Q: What is the target?

A: A bacterial DUF3024 domain-containing protein, possibly just one domain of it.

Q: Here is the target sequence: MALSEFERKRVEKVMEAFMERRRPPAHVRDRLDFVWRLEGQSVSLYEVRPLMDDASRIVENPVFKATFVRKSGRWKLYWQRADLKWHGYDPHPELASLEDVLQVVEKDEYACFFG

And here is the starting minibinder, with 77 residues: QDKKKKKKKTFQFFKQRFKEFLKKHEKIKKKLKELKKKNGKNKKKLKFLLKKLKEKKKNFNTKMKYLWDIIIKLKKE

This is the structural model for those sequences.
Amino acid sequence: MALSEFERKRVEKVMEAFMERRRPPAHVRDRLDFVWRLEGQSVSLYEVRPLMDDASRIVENPVFKATFVRKSGRWKLYWQRADLKWHGYDPHPELASLEDVLQVVEKDEYACFFG
Amino acid sequence: QDKKKKKKKTFQFFKQRFKEFLKKHEKIKKKLKELKKKNGKNKKKLKFLLKKLKEKKKNFNTKMKYLWDIIIKLKKE
Repeated sequence: MALSEFERKRVEKVMEAFMERRRPPAHVRDRLDFVWRLEGQSVSLYEVRPLMDDASRIVENPVFKATFVRKSGRWKLYWQRADLKWHGYDPHPELASLEDVLQVVEKDEYACFFG
Repeated sequence: QDKKKKKKKTFQFFKQRFKEFLKKHEKIKKKLKELKKKNGKNKKKLKFLLKKLKEKKKNFNTKMKYLWDIIIKLKKE
């Protein structure tokens, strides 16, 4: 089930604040940027960059996906593994808030999100 | 003049990202050594780190090459 308008606006506020502090400077963005999306109950973040040999081709590399679980009010955290599928992030598979998800992702204790 | 300033700022940004990337991976190596020493105490963390390292060797090399190629390209410009 999709997020309510209130829940969506809360996600947007949290993610906009995250982008404000983590997005690279404007002069870098043609070489490295980030985008985020809200699809259903899932928030995802992608690293965006052109191919080195073909600047007309843009690659979006998955960073994380977090899915809101309505029953518990918590967020399941996923990372993309080598099989290109989303897998639960074993050190912190579920967190109480999207803000907590972002703290875990930013810390990146095992270099799973930003490499 | 503005182009030169912008290019210099971009060069410094990627140099810093490269340094941070290398430091992060040295930190992960140290964590692996520490977890191996602590026999049995951090078993879940050791298992996850070994799984991650086995899978992500290619991604590490790809990211390092990407950052280095950008740095070299900006230096030549």

Where does it sit?

A: Its two helices lie across a site that includes the target's P24 to L32, strand residues E47, R49, W79 and R81, and loops around M52, D90 and D108 to G115. All structures and outcomes here are computed, with no experimental backing. Each candidate is compared with the reference, the best design so far.

Q: Which better describes the F13L/F21L/K73E candidate: a stronger predicted binder than the starting design, or a weaker one?

A: A far weaker one. Originally, F13 in helix 1 rests against the target's P24, P25, V28 and L32, F21 meets its G115, and K73 in helix 2 hydrogen-bonds to its M52 backbone. The mutant cannot be placed reliably. Losing aromatic surface may hurt, but the mutations cannot be judged separately.

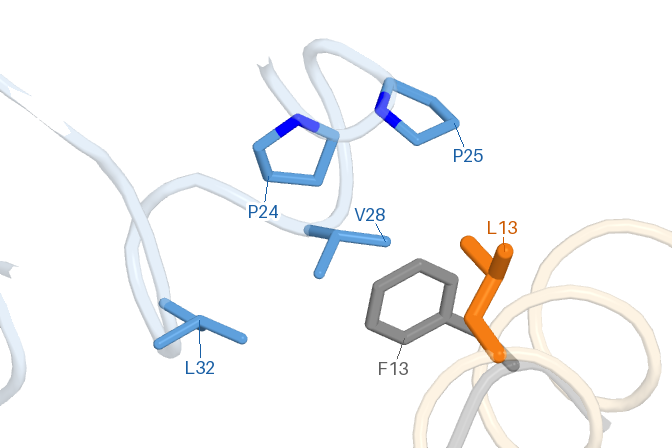
F13L beside target P24, P25, V28 and L32, with the old side chain gray, the new one orange and target residues blue. The close-ups each come from a single predicted structure, whose polar contacts are dashed; a bond that most other predictions lack is treated as absent in the text.

Q: Does K51N/D69H improve predicted complementarity with the target?

A: Yes, modelled binding improves, and this becomes the reference. In helix 2, K51 pairs with the target's D90 but also lies near its positive R81. Neutral asparagine gives up the salt bridge and removes that repulsion, perhaps a worthwhile trade. H69 meets target M52 as the aspartate did, and binder I70 gains contact with target R31.

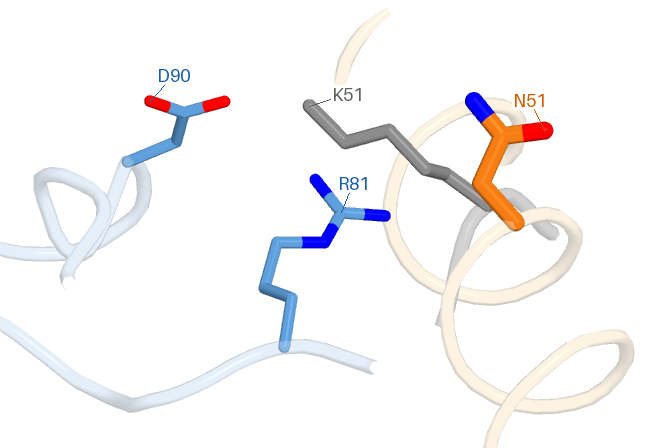
K51N with target R81 and D90.

Q: Does K24L/K45Q/K56M raise, lower or preserve predicted binding?

A: It lowers it greatly. In helix 1, L24 keeps contact with the target's A111 but cannot form lysine's salt bridge to D108. In helix 2, Q45 gains a hydrogen bond to target Y110, while M56 gives up contacts with W79 and the Q80 backbone. The lost charge pair is one possible cause.

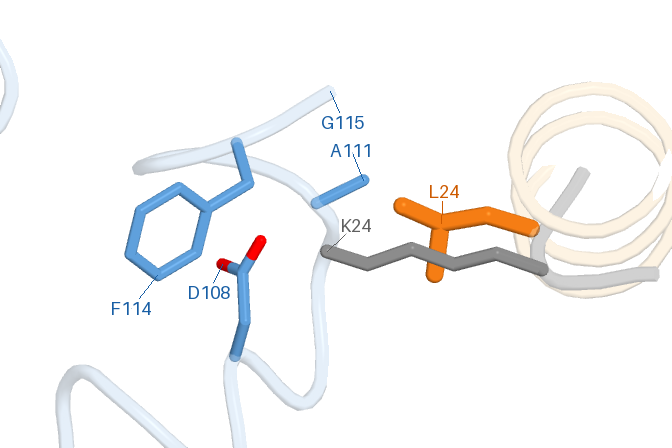
K24L with target D108, A111, F114 and G115.

Q: Relative to the reference, would T10G/F48Y be expected to raise or lower binding?

A: Lower it, by a wide margin. F48 in helix 2 nestles among the target's W79, Y89, D90, P91, Y110 and C112, whereas tyrosine keeps only D90. Its hydroxyl may not fit this largely nonpolar pocket. Position 10 only grazes the target either way, but glycine could also destabilize helix 1.

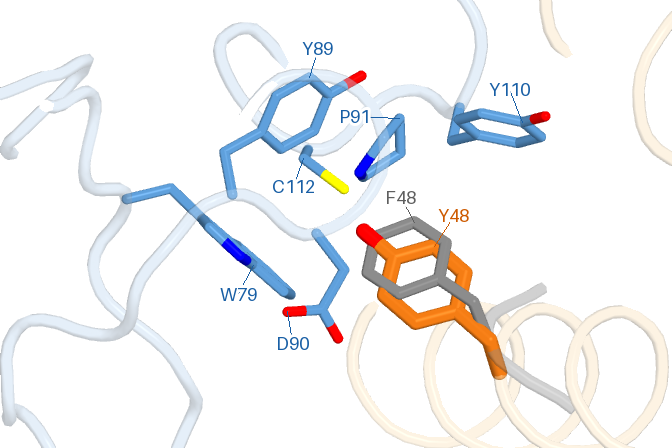
F48Y with target W79, Y89, D90, P91, Y110 and C112.

Q: Does F13W/R17F/I28V leave predicted binding intact?

A: Yes, and it improves it, so all three helix 1 mutations carry forward. W13 covers the target's P24, P25 and V28 and extends to its L32, which F17 also presses against where arginine hardly reached. Larger rings plausibly suit this hydrophobic patch. The binder's new V28 retains contact with target Y110, and its T10 gains hydrogen bonds to target H27.

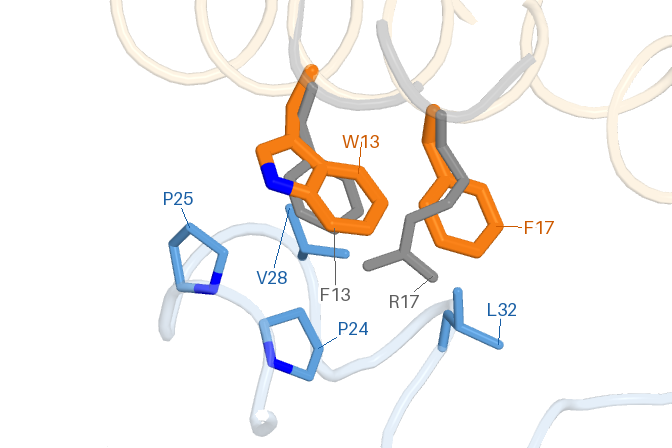
F13W and R17F with target P24, P25, V28 and L32.

Q: Is K56M alone predicted to give a stronger binder or a weaker one?

A: A stronger one, and the new reference. Its own contacts don't explain why: methionine leaves the target's W79 and Q80 and merely brushes A111. The benefit may be indirect, since binder L32 and L35 now settle against target Y110. This suggests that K24L or K45Q caused the earlier setback, although the background differs.

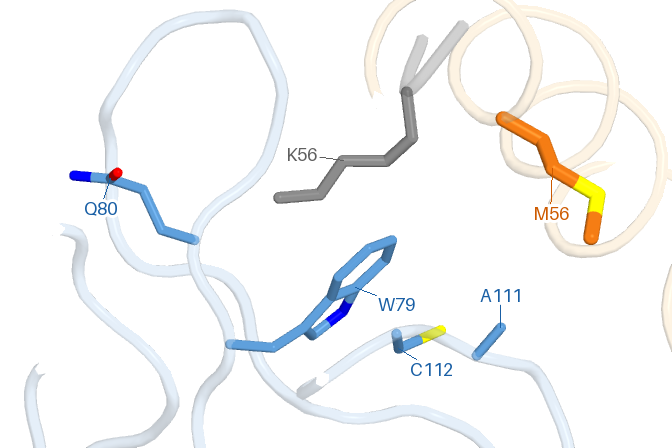
K56M with target W79, Q80, A111 and C112.

Q: Does T10N/K31E improve the modelled fit?

A: No, predicted binding worsens sharply. In helix 1, N10 keeps threonine's hydrogen bonds to the target's H27. E31, however, replaces a salt bridge to target E109 with a meeting of negative charges, and binder K24 loses its bridge to D108. The charge reversal is the likelier culprit.

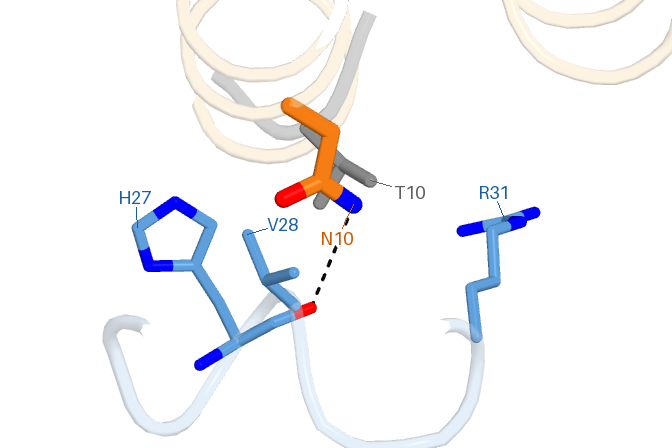
T10N with target H27, V28 and R31.

Q: Is K24W/N51Y predicted to raise, lower or preserve binding?

A: To lower it substantially. W24 spreads over the target's D108, A111, F114 and G115 but forfeits the salt bridge. Y51 adds target W79 and the A82 backbone to its R81 contact, while binder K52 loses W79. The extra surface apparently does not make up for what is disrupted.

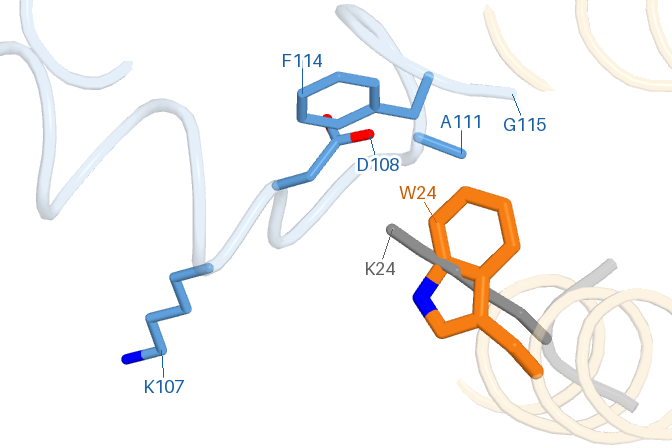
K24W with target K107, D108, A111, F114 and G115.

Q: Which way would F17L/F21E/N51Q be expected to move binding?

A: Down, most likely. Leucine at 17 scarcely reaches the target's L32, so reduced packing may contribute. Position 21 makes only glancing contact before and after, and Q51 lies against target R81 as asparagine does. Binder E55 also loses its hydrogen bond to the target's A82 backbone.

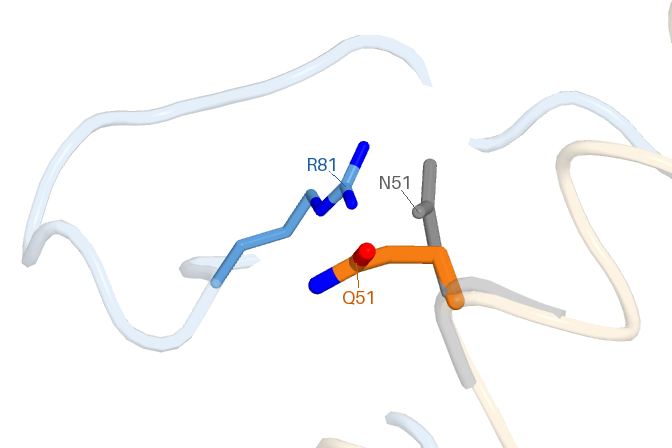
N51Q with target R81.

Q: Does F14L leave predicted binding intact?

A: No, it impairs it. The phenylalanine in helix 1 spans the target's V28, R31 and L32, while leucine holds only V28. Binder W13 also loses target L32, and K24 its salt bridge. As a lone mutation, this suggests that hydrophobicity is not enough here without the ring's reach.

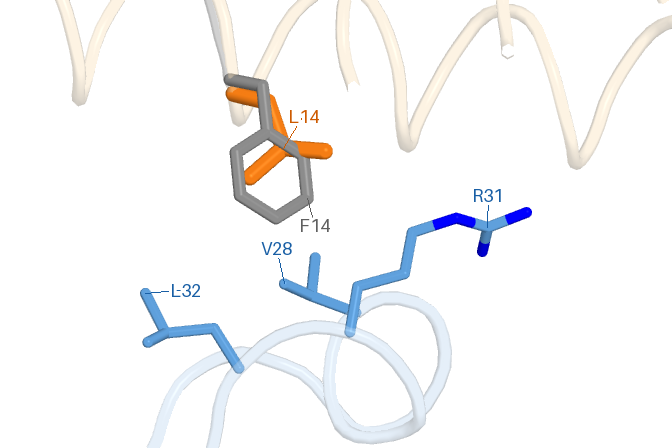
F14L with target V28, R31 and L32.

Q: Is the K52A/Y66F candidate a stronger or weaker predicted binder?

A: Neither; it is about equivalent, so the reference stays. In helix 2, alanine gives up lysine's packing on the target's W79, A111 and C112 and its hydrogen bond to the A111 backbone, while binder E55 gains contact with W79. F66 keeps target R49 but loses M52 and the hydrogen bond to the R31 backbone. These contacts may be dispensable, or the effects may offset.

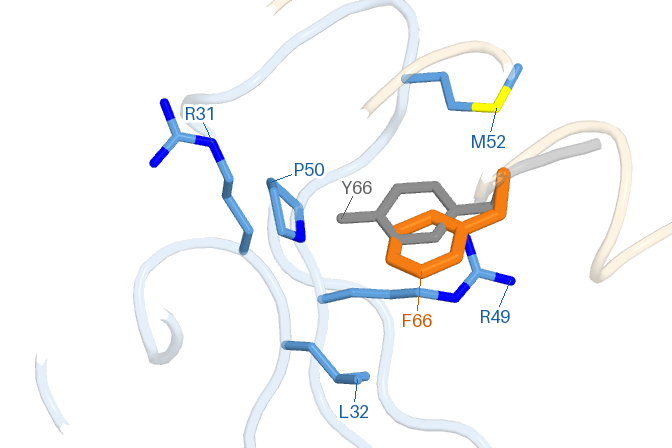
Y66F with target R31, L32, R49, P50 and M52.

Q: Does K31R/I70T improve predicted complementarity?

A: No, modelled binding is about unchanged, and neither mutation is kept. Arginine preserves the salt bridge to the target's E109, consistent with charge mattering more than shape there. In helix 2, threonine loosens position 70's contact with the target's R31, but binder L74 picks up that residue.

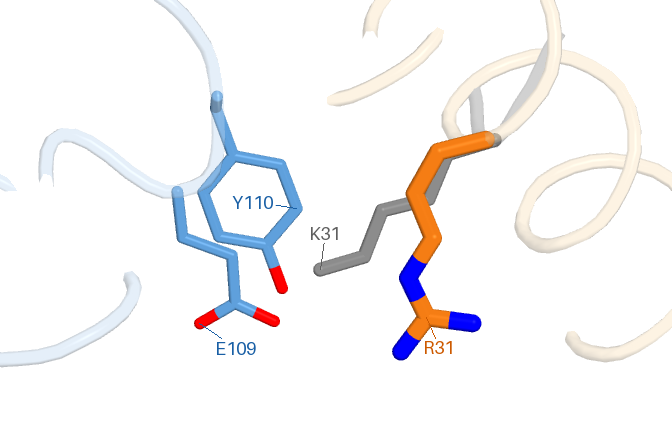
K31R with target E109 and Y110.

Q: Does N51Q/M56W/H69Y raise, lower or preserve predicted binding?

A: It lowers it. Yet each helix 2 mutation adds an interaction: Q51 hydrogen-bonds to the target's R81, W56 sits more firmly on A111, and Y69 hydrogen-bonds to the M52 backbone. The contacts do not account for the decline.

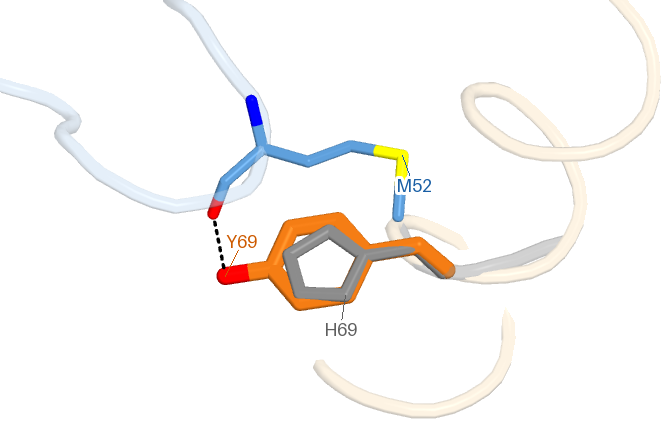
H69Y with target M52.

Q: Relative to the reference, would K7R/K45F/K52A be expected to raise or lower binding?

A: Raise it, most likely, and this becomes the reference. F45 lies against the target's Y110, where lysine made no lasting contact, and binder L49 joins it. A52 again makes only light contact, and position 7 in helix 1 has no stable partner either way. Better enclosure of Y110 is a plausible explanation, though F45 is never tried alone.

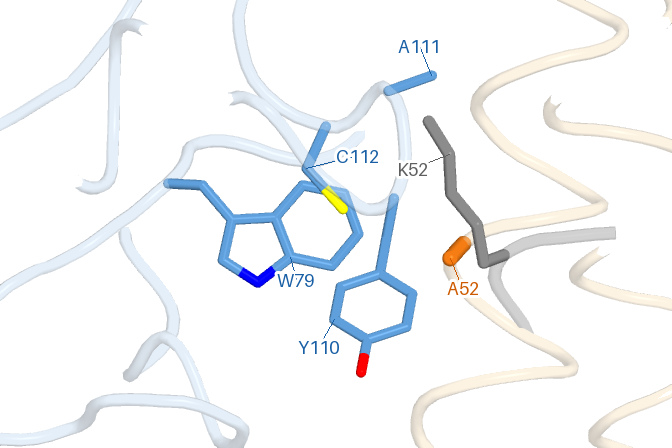
K52A with target W79, Y110, A111 and C112.

Q: Does K44Q/L74T leave predicted binding intact?

A: No, it impairs it severely. In helix 2, position 44 only skims the target's D90 before and after, and T74 loses a faint contact with target R31. Such small contact changes leave the drop unexplained.

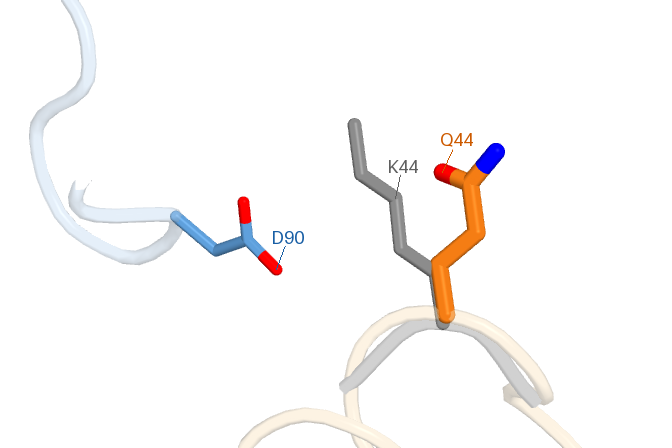
K44Q with target D90.

Q: Which better describes K24H/F48V: a stronger predicted binder or a weaker one?

A: A much weaker one. V48 loses the whole pocket that phenylalanine fills, and binder F45 and L49 come away from target Y110. Valine is probably too short. H24 also trades the salt bridge with target D108 for a backbone hydrogen bond, so both mutations may contribute.

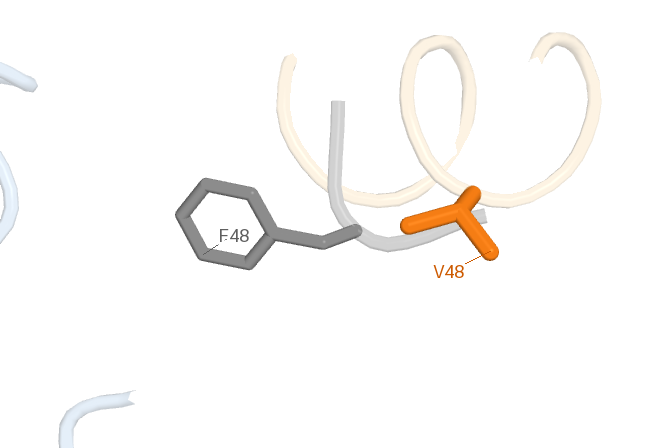
F48V, with the old binder laid onto the new pose and no target residue close enough to be drawn.

Q: Does F14E/K24R improve the modelled interface?

A: No, predicted binding worsens greatly. R24 keeps the salt bridge to the target's D108 and adds hydrogen bonds to the K107 and D108 backbone. E14 pairs with target R31 but abandons the ring's packing, and binder K6 and T10 lose their hold on H27. Given F14L, the missing ring is the stronger suspect.

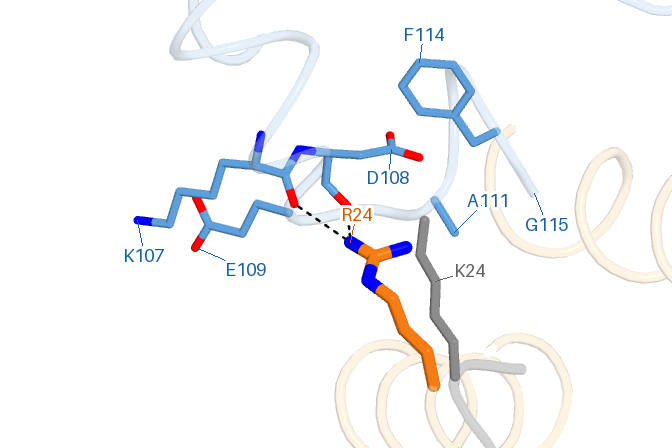
K24R with target K107, D108, E109, A111, F114 and G115.

Q: Is F45W/A52M/Y66R predicted to raise, lower or preserve binding?

A: To lower it steeply. W45 hardly meets the target's Y110. The binder's new M52 contacts target W79 and C112, while F48 loses both along with Y89, which suggests crowding. R66 pairs with target E47 and hydrogen-bonds to N61, but sits close to positive R49. Any of these mutations could be responsible.

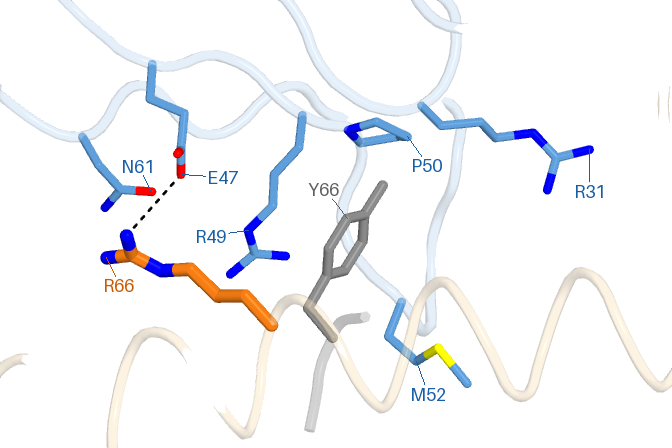
Y66R with target R31, E47, R49, P50, M52 and N61.

Q: Which design comes out best overall?

A: The one carrying K7R/F13W/R17F/I28V/K45F/K51N/K52A/K56M/D69H. It is predicted to bind far better than the start, with a confidently modelled interface.

Its sequence is: QDKKKKRKKTFQWFKQFFKEFLKKHEKVKKKLKELKKKNGKNKKFLKFLLNALKEMKKNFNTKMKYLWHIIIKLKKE

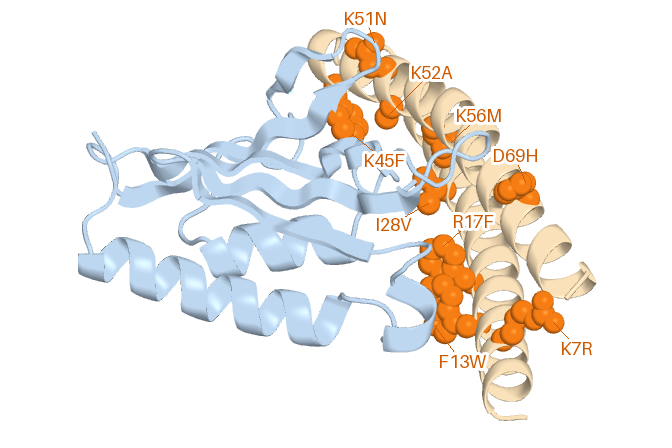
The final complex, with the target pale blue, the binder pale orange and side chains that differ from the start as orange spheres.

Q: What does this target want from a binder?

A: The predictions favor aromatic side chains at binder positions 13, 14 and 17, over the target's P24 to L32 patch, with the most direct evidence for F14. They favor phenylalanine at 48, in the pocket by target W79 and Y89, and nonpolar binder residues at 28, 32, 35, 45 and 49 around target Y110. Methionine is preferred to lysine at 56, probably for indirect reasons.

Positive side chains at binder 24 and 31 appear to suit target D108 and E109, and neutral asparagine at 51 suits the neighborhood of R81. The best design also keeps T10 against target H27, K63 paired with E47, and Y66 beside R49 and M52.

The predictions argue against replacing F14 or F48, removing the positive charge at 24, reversing it at 31, or adding bulk at 51. Most of these lessons come from combined mutations and remain inferences. Extra contacts alone do not ensure better predicted binding, especially when existing packing is displaced.